# Binder mutations against an AraC family transcriptional regulator

The target is an AraC family transcriptional regulator from Eubacteriales.

Target sequence: MQHLYERVAYLKGLAEGLGINEEKKEGKLLTHIIDVLEDMADAIVELDEQQQELSEYIESVDEDLADVEDELYEDDLDDEDVQYLEIDCPTCGEEVAVDEDLLYNEDVDIICPSCKEVVIASHDDCCDEDCCCHDDDCEDKE

Starting minibinder: SPPSAEELAKQARKLELRREALLILANSMELFIRKLEAKRRLMAGESPYAREEIRMYTEAFARNVDLMIEIVEKFAALQ

The two are predicted to dock like this:
Amino acid sequence: MQHLYERVAYLKGLAEGLGINEEKKEGKLLTHIIDVLEDMADAIVELDEQQQELSEYIESVDEDLADVEDELYEDDLDDEDVQYLEIDCPTCGEEVAVDEDLLYNEDVDIICPSCKEVVIASHDDCCDEDCCCHDDDCEDKE
Amino acid sequence: SPPSAEELAKQARKLELRREALLILANSMELFIRKLEAKRRLMAGESPYAREEIRMYTEAFARNVDLMIEIVEKFAALQ
Repeated sequence: MQHLYERVAYLKGLAEGLGINEEKKEGKLLTHIIDVLEDMADAIVELDEQQQELSEYIESVDEDLADVEDELYEDDLDDEDVQYLEIDCPTCGEEVAVDEDLLYNEDVDIICPSCKEVVIASHDDCCDEDCCCHDDDCEDKE
Repeated sequence: SPPSAEELAKQARKLELRREALLILANSMELFIRKLEAKRRLMAGESPYAREEIRMYTEAFARNVDLMIEIVEKFAALQ
């Protein structure tokens, strides 16, 4: 991803350094195309960085939106039979809905379906060694 | 004054480069849209391979930037 940003910066600097004649329509068009590519590349890099690093921030902003979307996808409110806890995967940033009853099941690891990272380790007494669920240094060891 | 055959060939080549640049732009926009849709499928759990698709579209976008670098070099040589 840093590779993409560097390529676009080189492209833009090259067009400026080679003196593309913007007074002509053909040069002006190239400059506009390069500008659009730069904007899209910046968006791509930002999305990838945010997906990897800022899931909690996006979750806090998107939590209100996600609640509205859940209501829109359902004809009626769900029955309250199952309580879900929404947890962001610290590795990939995916929102993981976890059945609250599963959290107390000693035989079940809670695993992110996208990146296969353990979000919450099995066992009622949690982790004997490096508990990833309540130590900050757990999220980066994988 | 009418342009020479050499000048007409130069103008035709510049036109080809402009068309190539527009095709690269169109393809890059499509790649961006496909990346967003793959991300939506990943978030919705609808595809186990969406993460790989996201990477593929990003790599293809980066290759389009390399192609655009070539176009700029060729265009500047014709100016």

All structures and binding effects described here are computed predictions, not measurements.

## Arg18Leu

What happens when leucine replaces Arg18 in the binder's first helix?

Result: Predicted binding is weaker, so the start remains the working design. Arg18 rests against target Glu26, and leucine may forfeit a favorable charge pairing, but the mutant cannot be placed reliably.

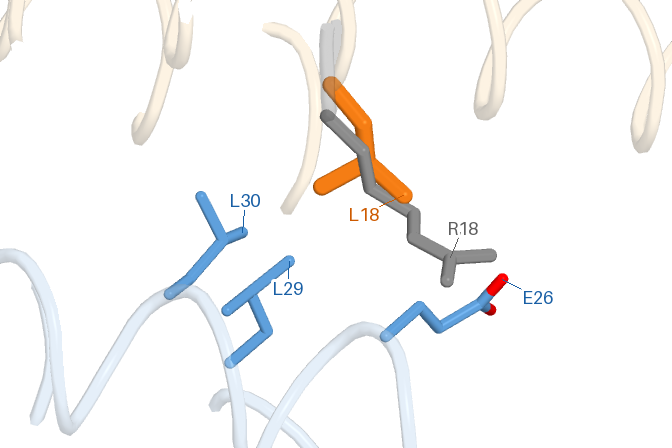
Arg18Leu overlaid on the earlier pose, with the old side chain gray, the new one orange, and target Glu26, Leu29 and Leu30 blue. Only one of the repeated predictions is pictured each time, with dashes for its possible hydrogen bonds; the text counts only contacts that most of the models share.

## Met43Gln+Met68Tyr

Can a methionine in each helix be exchanged?

Result: Predicted affinity is far lower, with no dependable pose. Met43 has no steady partner, whereas Met68 nestles among target Leu11, Ile33, Ile34 and Leu37. Rigid, polar-tipped tyrosine may fit badly there, though neither mutation is tested alone.

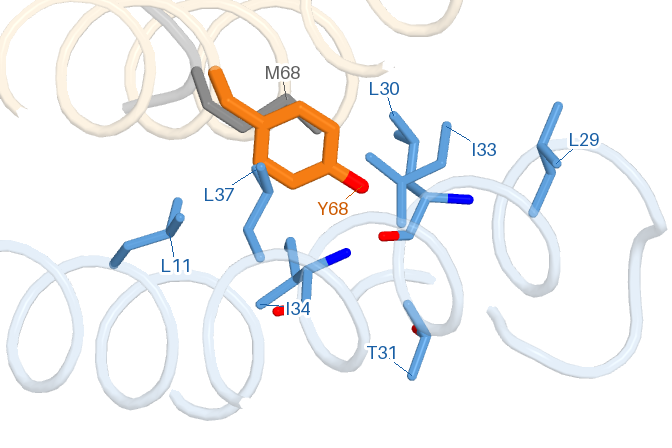
Met68Tyr overlaid on the earlier pose, near target Leu11, Ile33, Ile34 and Leu37.

## Val72Ile+Phe75Leu

How do two hydrophobic swaps in the second helix fare?

Result: The mutant is far inferior by the score. Val72 meets target Leu14, Ala15 and Ile20, and Phe75 meets target Glu26 and Leu30. No reliable pose emerges after the swaps, suggesting that shape matters alongside hydrophobicity.

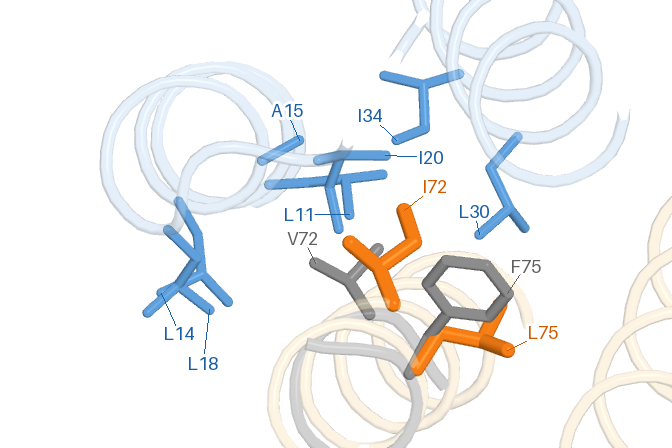
Val72Ile+Phe75Leu overlaid on the earlier pose, near target Leu14, Ala15, Ile20 and Leu30.

## Phe61Tyr

What does adding a hydroxyl to this second-helix ring do?

Result: Predicted binding is far weaker, and the pose is uncertain. Phe61 lies among target Leu4, Met40, Ala41 and Ile44, where a hydroxyl would probably be crowded or lack a hydrogen-bond partner.

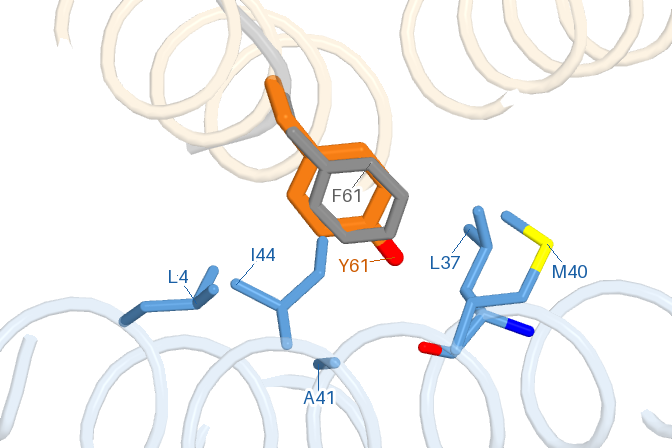
Phe61Tyr overlaid on the earlier pose, near target Leu4, Met40, Ala41 and Ile44.

## Glu70Lys

Does reversing a charge on the second helix matter?

Result: Predicted affinity is about the same. Neither side chain steadily touches the target, which likely explains the indifference. Glu70 stays.

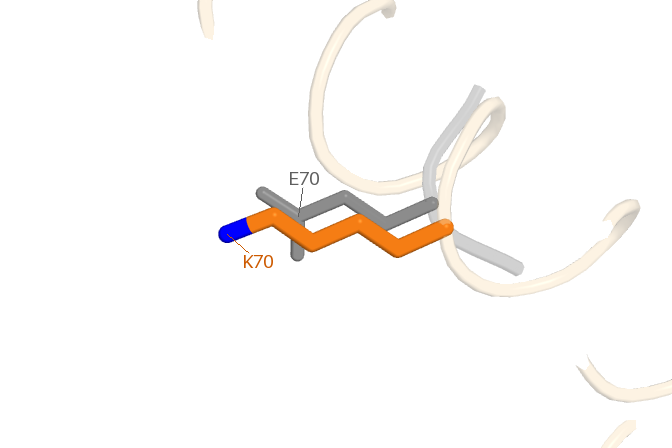
Glu70Lys, with no target residue close enough to draw.

## Phe75Leu

What does leucine at position 75 do alone?

Result: Predicted binding is far weaker. Replacing the ring that meets target Glu26 and Leu30 is enough to leave the pose uncertain, even without Val72Ile. Leucine may be too small for the space.

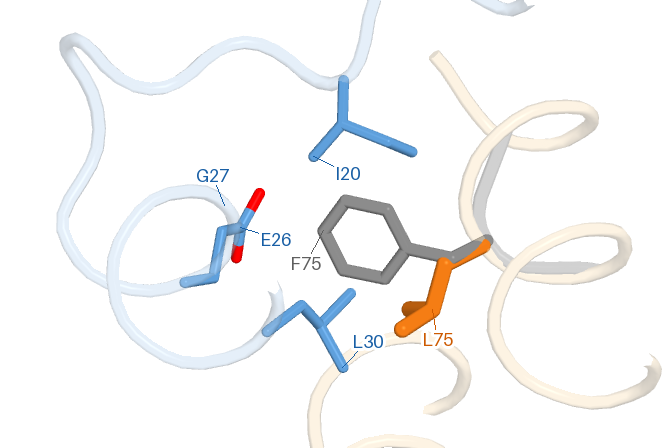
Phe75Leu overlaid on the earlier pose, near target Ile20, Glu26, Gly27 and Leu30.

## Lys35Ile

What if a first-helix lysine becomes isoleucine?

Result: Predicted binding is stronger, and this mutant becomes the working design. Lys35 touches target Ile44 and forms a salt bridge with target Asp48; isoleucine keeps only the Ile44 contact. Nonpolar packing appears to be worth more here than the charge pair.

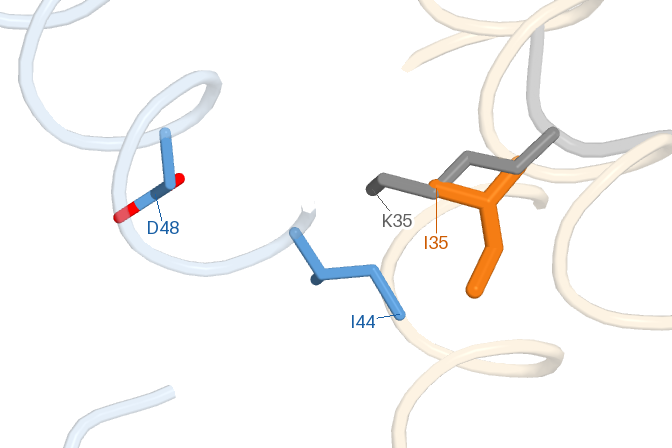
Lys35Ile beside target Ile44 and Asp48.

## Thr58Gly

What follows from removing this second-helix side chain?

Result: Predicted affinity is lower, so Thr58 stays. Threonine leans on target Met1, which glycine only grazes. Lost packing and glycine's poor helix propensity could both contribute.

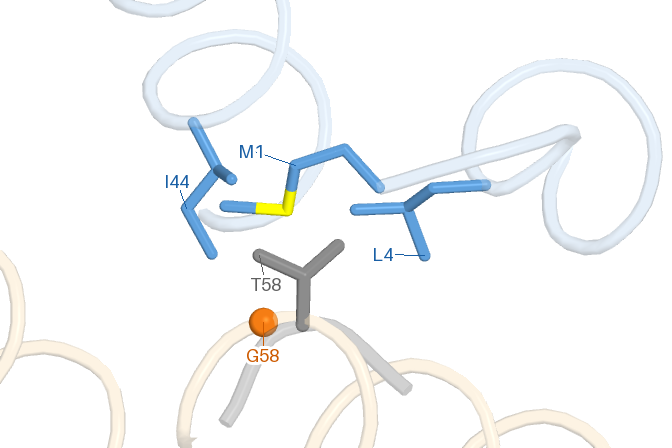
Thr58Gly near target Met1, Leu4 and Ile44.

## Arg18Leu with Ile35 present

How does leucine at position 18 fare in the current working design?

Result: It is superior by the score and is carried forward. Arg18 here touches target Glu26 and Leu29; leucine keeps both and adds Leu30. Binder Ala21 also gains target Ile33, while binder Leu22 loses target Leu29.

Only Lys35Ile separates this mutant from the first. Perhaps Ile35 settles the binder enough for leucine to use the hydrophobic patch. A mutation's effect can depend on its background.

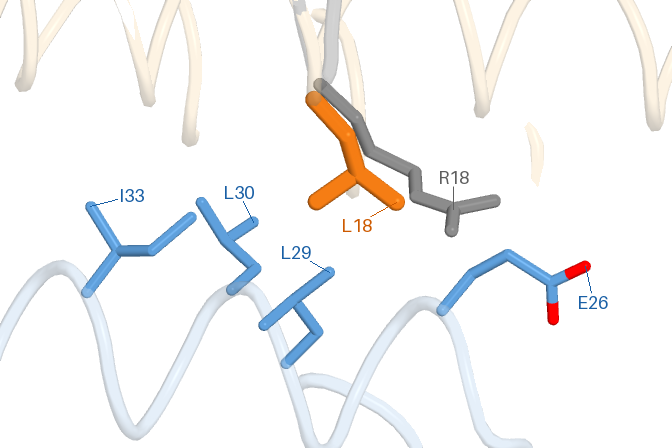
Arg18Leu near target Glu26, Leu29, Leu30 and Ile33.

## Phe75Leu with Leu18 and Ile35 present

Does this background change the response at position 75?

Result: Predicted binding is again weaker, though less severely, and Phe75 stays. The ring spans target Ile20, Glu26, Gly27 and Leu30, while leucine reaches only Leu30. Binder Val72 picks up target Ile20, but binder Leu18, Ala21 and Lys39 lose contacts, suggesting that the ring helps seat the other helix too.

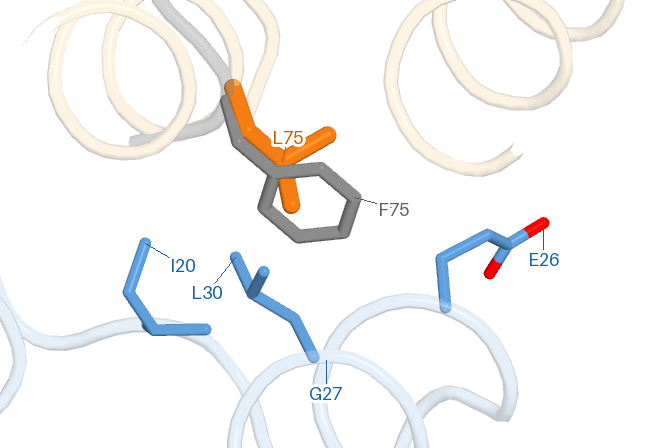
Phe75Leu beside target Ile20, Glu26, Gly27 and Leu30.

## Val65Lys

How is lysine received midway along the second helix?

Result: Predicted affinity is far lower, and no trustworthy pose remains. Val65 sits among target Arg7, Val8, Leu11 and Leu37. Lysine would likely bury a positive charge there, close to the positive arginine.

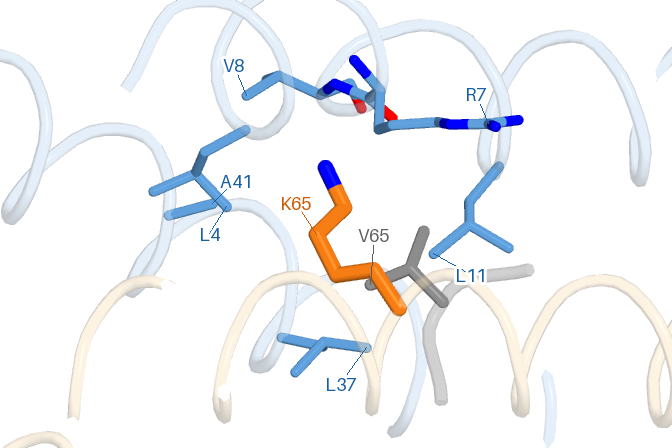
Val65Lys near target Arg7, Val8, Leu11 and Leu37.

## Lys39His+Thr58Val

What comes of histidine in the first helix together with valine in the second?

Result: Predicted affinity is higher, and both mutations join the working design. Lys39 touches target Gln51, whereas His39 lies against target Leu47 and hydrogen-bonds to its backbone. Val58 keeps threonine's contacts with target Met1 and Leu4, offering these nonpolar residues a methyl in place of a hydroxyl. Either mutation, or both, could be responsible.

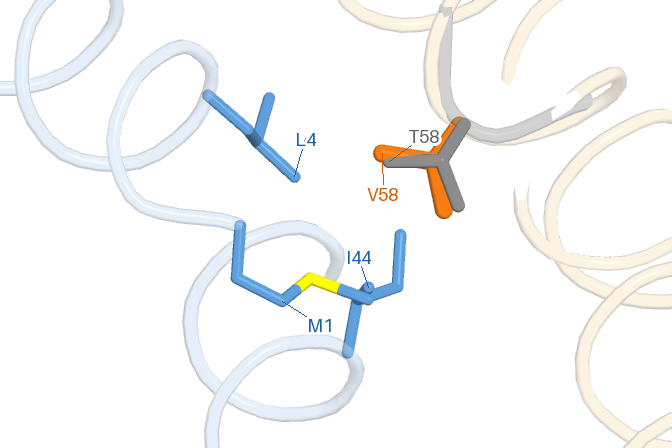
Thr58Val near target Met1, Leu4 and Ile44.

## Ser28Tyr+Phe75Trp

What does a larger aromatic side chain on each helix do?

Result: The pair is far inferior by the score. Ser28 only brushes target Leu37 and Met40; tyrosine presses against both and hydrogen-bonds to the target's Ile33 backbone. Trp75 keeps phenylalanine's partners. However, binder Gln11, Ala21 and Met68 lose their links to target Glu26, Ile33 and Leu37, respectively. The added bulk may disturb the fit, but the two effects cannot be separated.

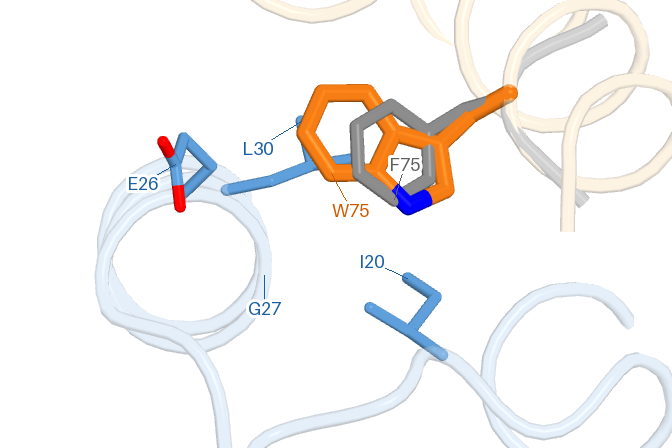
Phe75Trp beside target Ile20, Glu26, Gly27 and Leu30.

## Leu22Trp

What if tryptophan replaces this first-helix leucine?

Result: Predicted binding is far weaker. Leu22 touches target Ile33, but tryptophan meets target Met1, Leu4 and Ile44 in a shifted pose, and binder Val58 loses target Leu4. The large ring seems incompatible with the original arrangement.

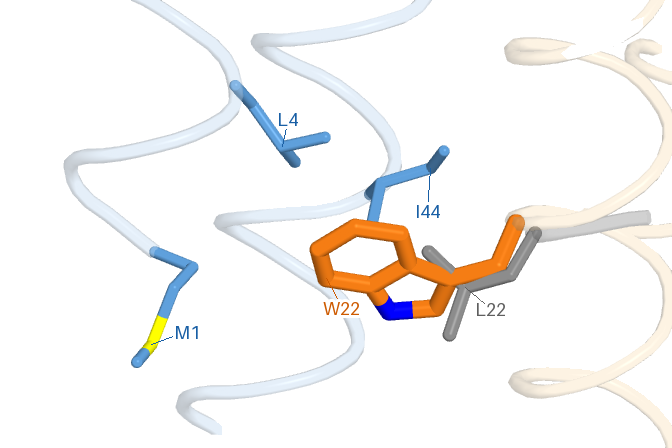
Leu22Trp with the old binder overlaid on the new pose, near target Met1, Leu4 and Ile44.

## Arg51Val

Does valine early in the second helix make a difference?

Result: The mutant is about level by the score, and Arg51 stays. Both residues merely skim target Gln51, so this position probably contributes little. Binder Ala21 loses target Ile33 without evident cost.

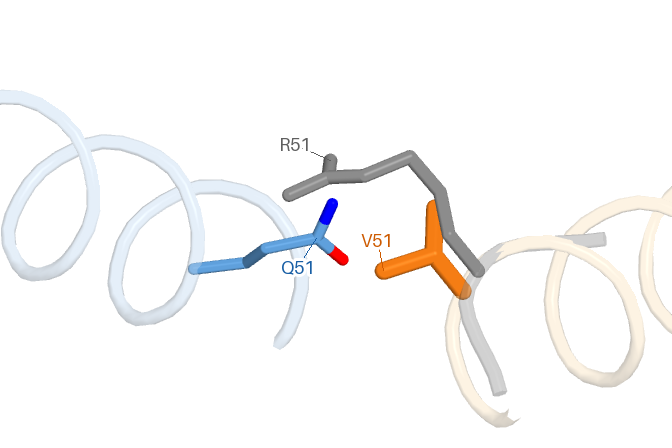
Arg51Val near target Gln51.

## Ala21Tyr

What happens when a small first-helix residue becomes tyrosine?

Result: Predicted affinity is lower. Tyrosine retains alanine's contact with target Ile33, adds Leu30 and hydrogen-bonds to that residue's backbone. Binder Glu59 and Val72 also gain contacts. Yet binder Leu18 loses target Leu30, binder Leu25 loses target Val36, and binder His39 loses its hydrogen bond. These losses apparently outweigh the gains.

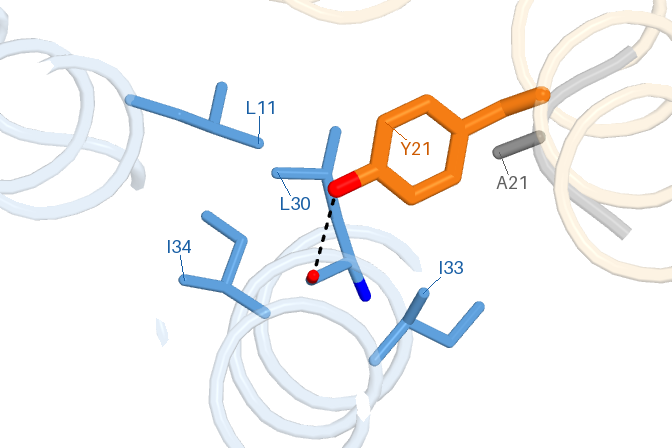
Ala21Tyr near target Leu11, Leu30, Ile33 and Ile34.

## Phe61Ile

How does a branched aliphatic side chain compare with the ring at position 61?

Result: Predicted binding is essentially unchanged, and Phe61 stays. The ring touches target Leu4, Leu37, Met40, Ala41 and Ile44; isoleucine keeps only Leu4. Other contacts come and go, and new ones from binder Leu25 to target Leu37 and from binder His39 and Met43 to target Gln50 may compensate. Given the earlier tyrosine mutant, staying nonpolar may matter more than being aromatic, although the backgrounds differ.

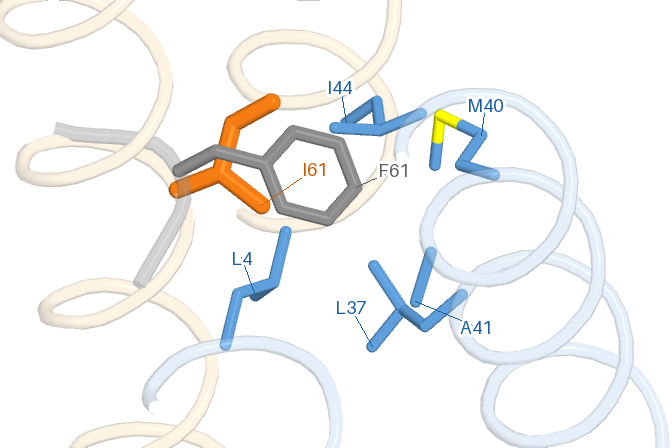
Phe61Ile among target Leu4, Leu37, Met40, Ala41 and Ile44.

## Gln11Ala

What does trimming a glutamine early in the first helix do?

Result: Predicted affinity holds about steady, and Gln11 stays. Alanine gives up the hydrogen bond to target Glu26, which may be worth little because water competes for it.

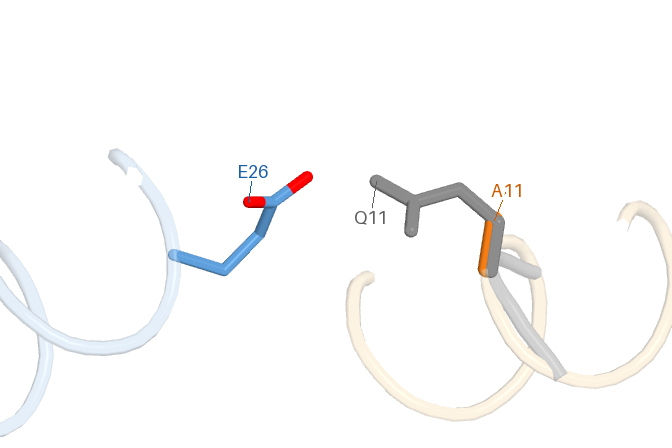
Gln11Ala near target Glu26.

## Arg18Leu+Lys35Ile+Lys39His+Thr58Val

The best design overall carries these four mutations, and its predicted binding is far stronger than the start's, with a confidently modelled interface.

Final sequence: SPPSAEELAKQARKLELLREALLILANSMELFIRILEAHRRLMAGESPYAREEIRMYVEAFARNVDLMIEIVEKFAALQ

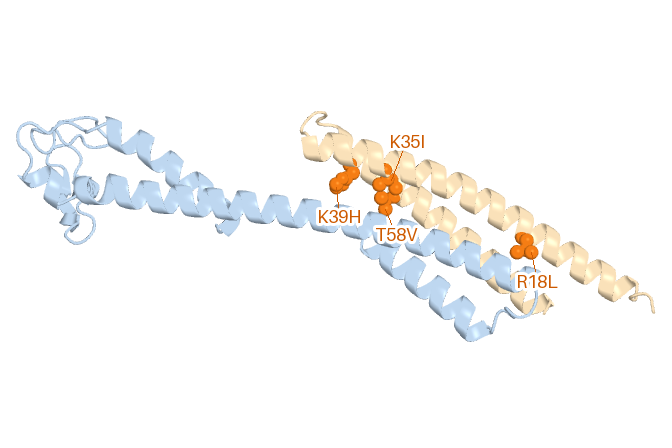
The whole final complex, with the target pale blue, the binder pale orange and side chains that differ from the start as orange spheres.

## What this target wants from a binder

The predictions favor a closely fitted, largely nonpolar face across two helices. On the binder's second helix, they favor phenylalanine at 75, compact valine at 65 and a nonpolar residue, phenylalanine or isoleucine, at 61. Met68 and Val72 pack alongside these, though neither is tested alone.

On the first helix, they favor isoleucine at 35 against target Ile44 and, with that present, leucine at 18 against target Leu29 and Leu30. Binder Ala21 and Leu22 suit the space beside target Ile33. Histidine at 39 and valine at 58 are favored as a pair, while binder positions 11, 51 and 70 tolerate the substitutions tried.

The predictions argue against lysine at 65, a ring hydroxyl at 61, glycine at 58, leucine at 75, and large aromatics at 21, at 22, or jointly at 28 and 75. New contacts appear to help only when the surrounding fit largely survives.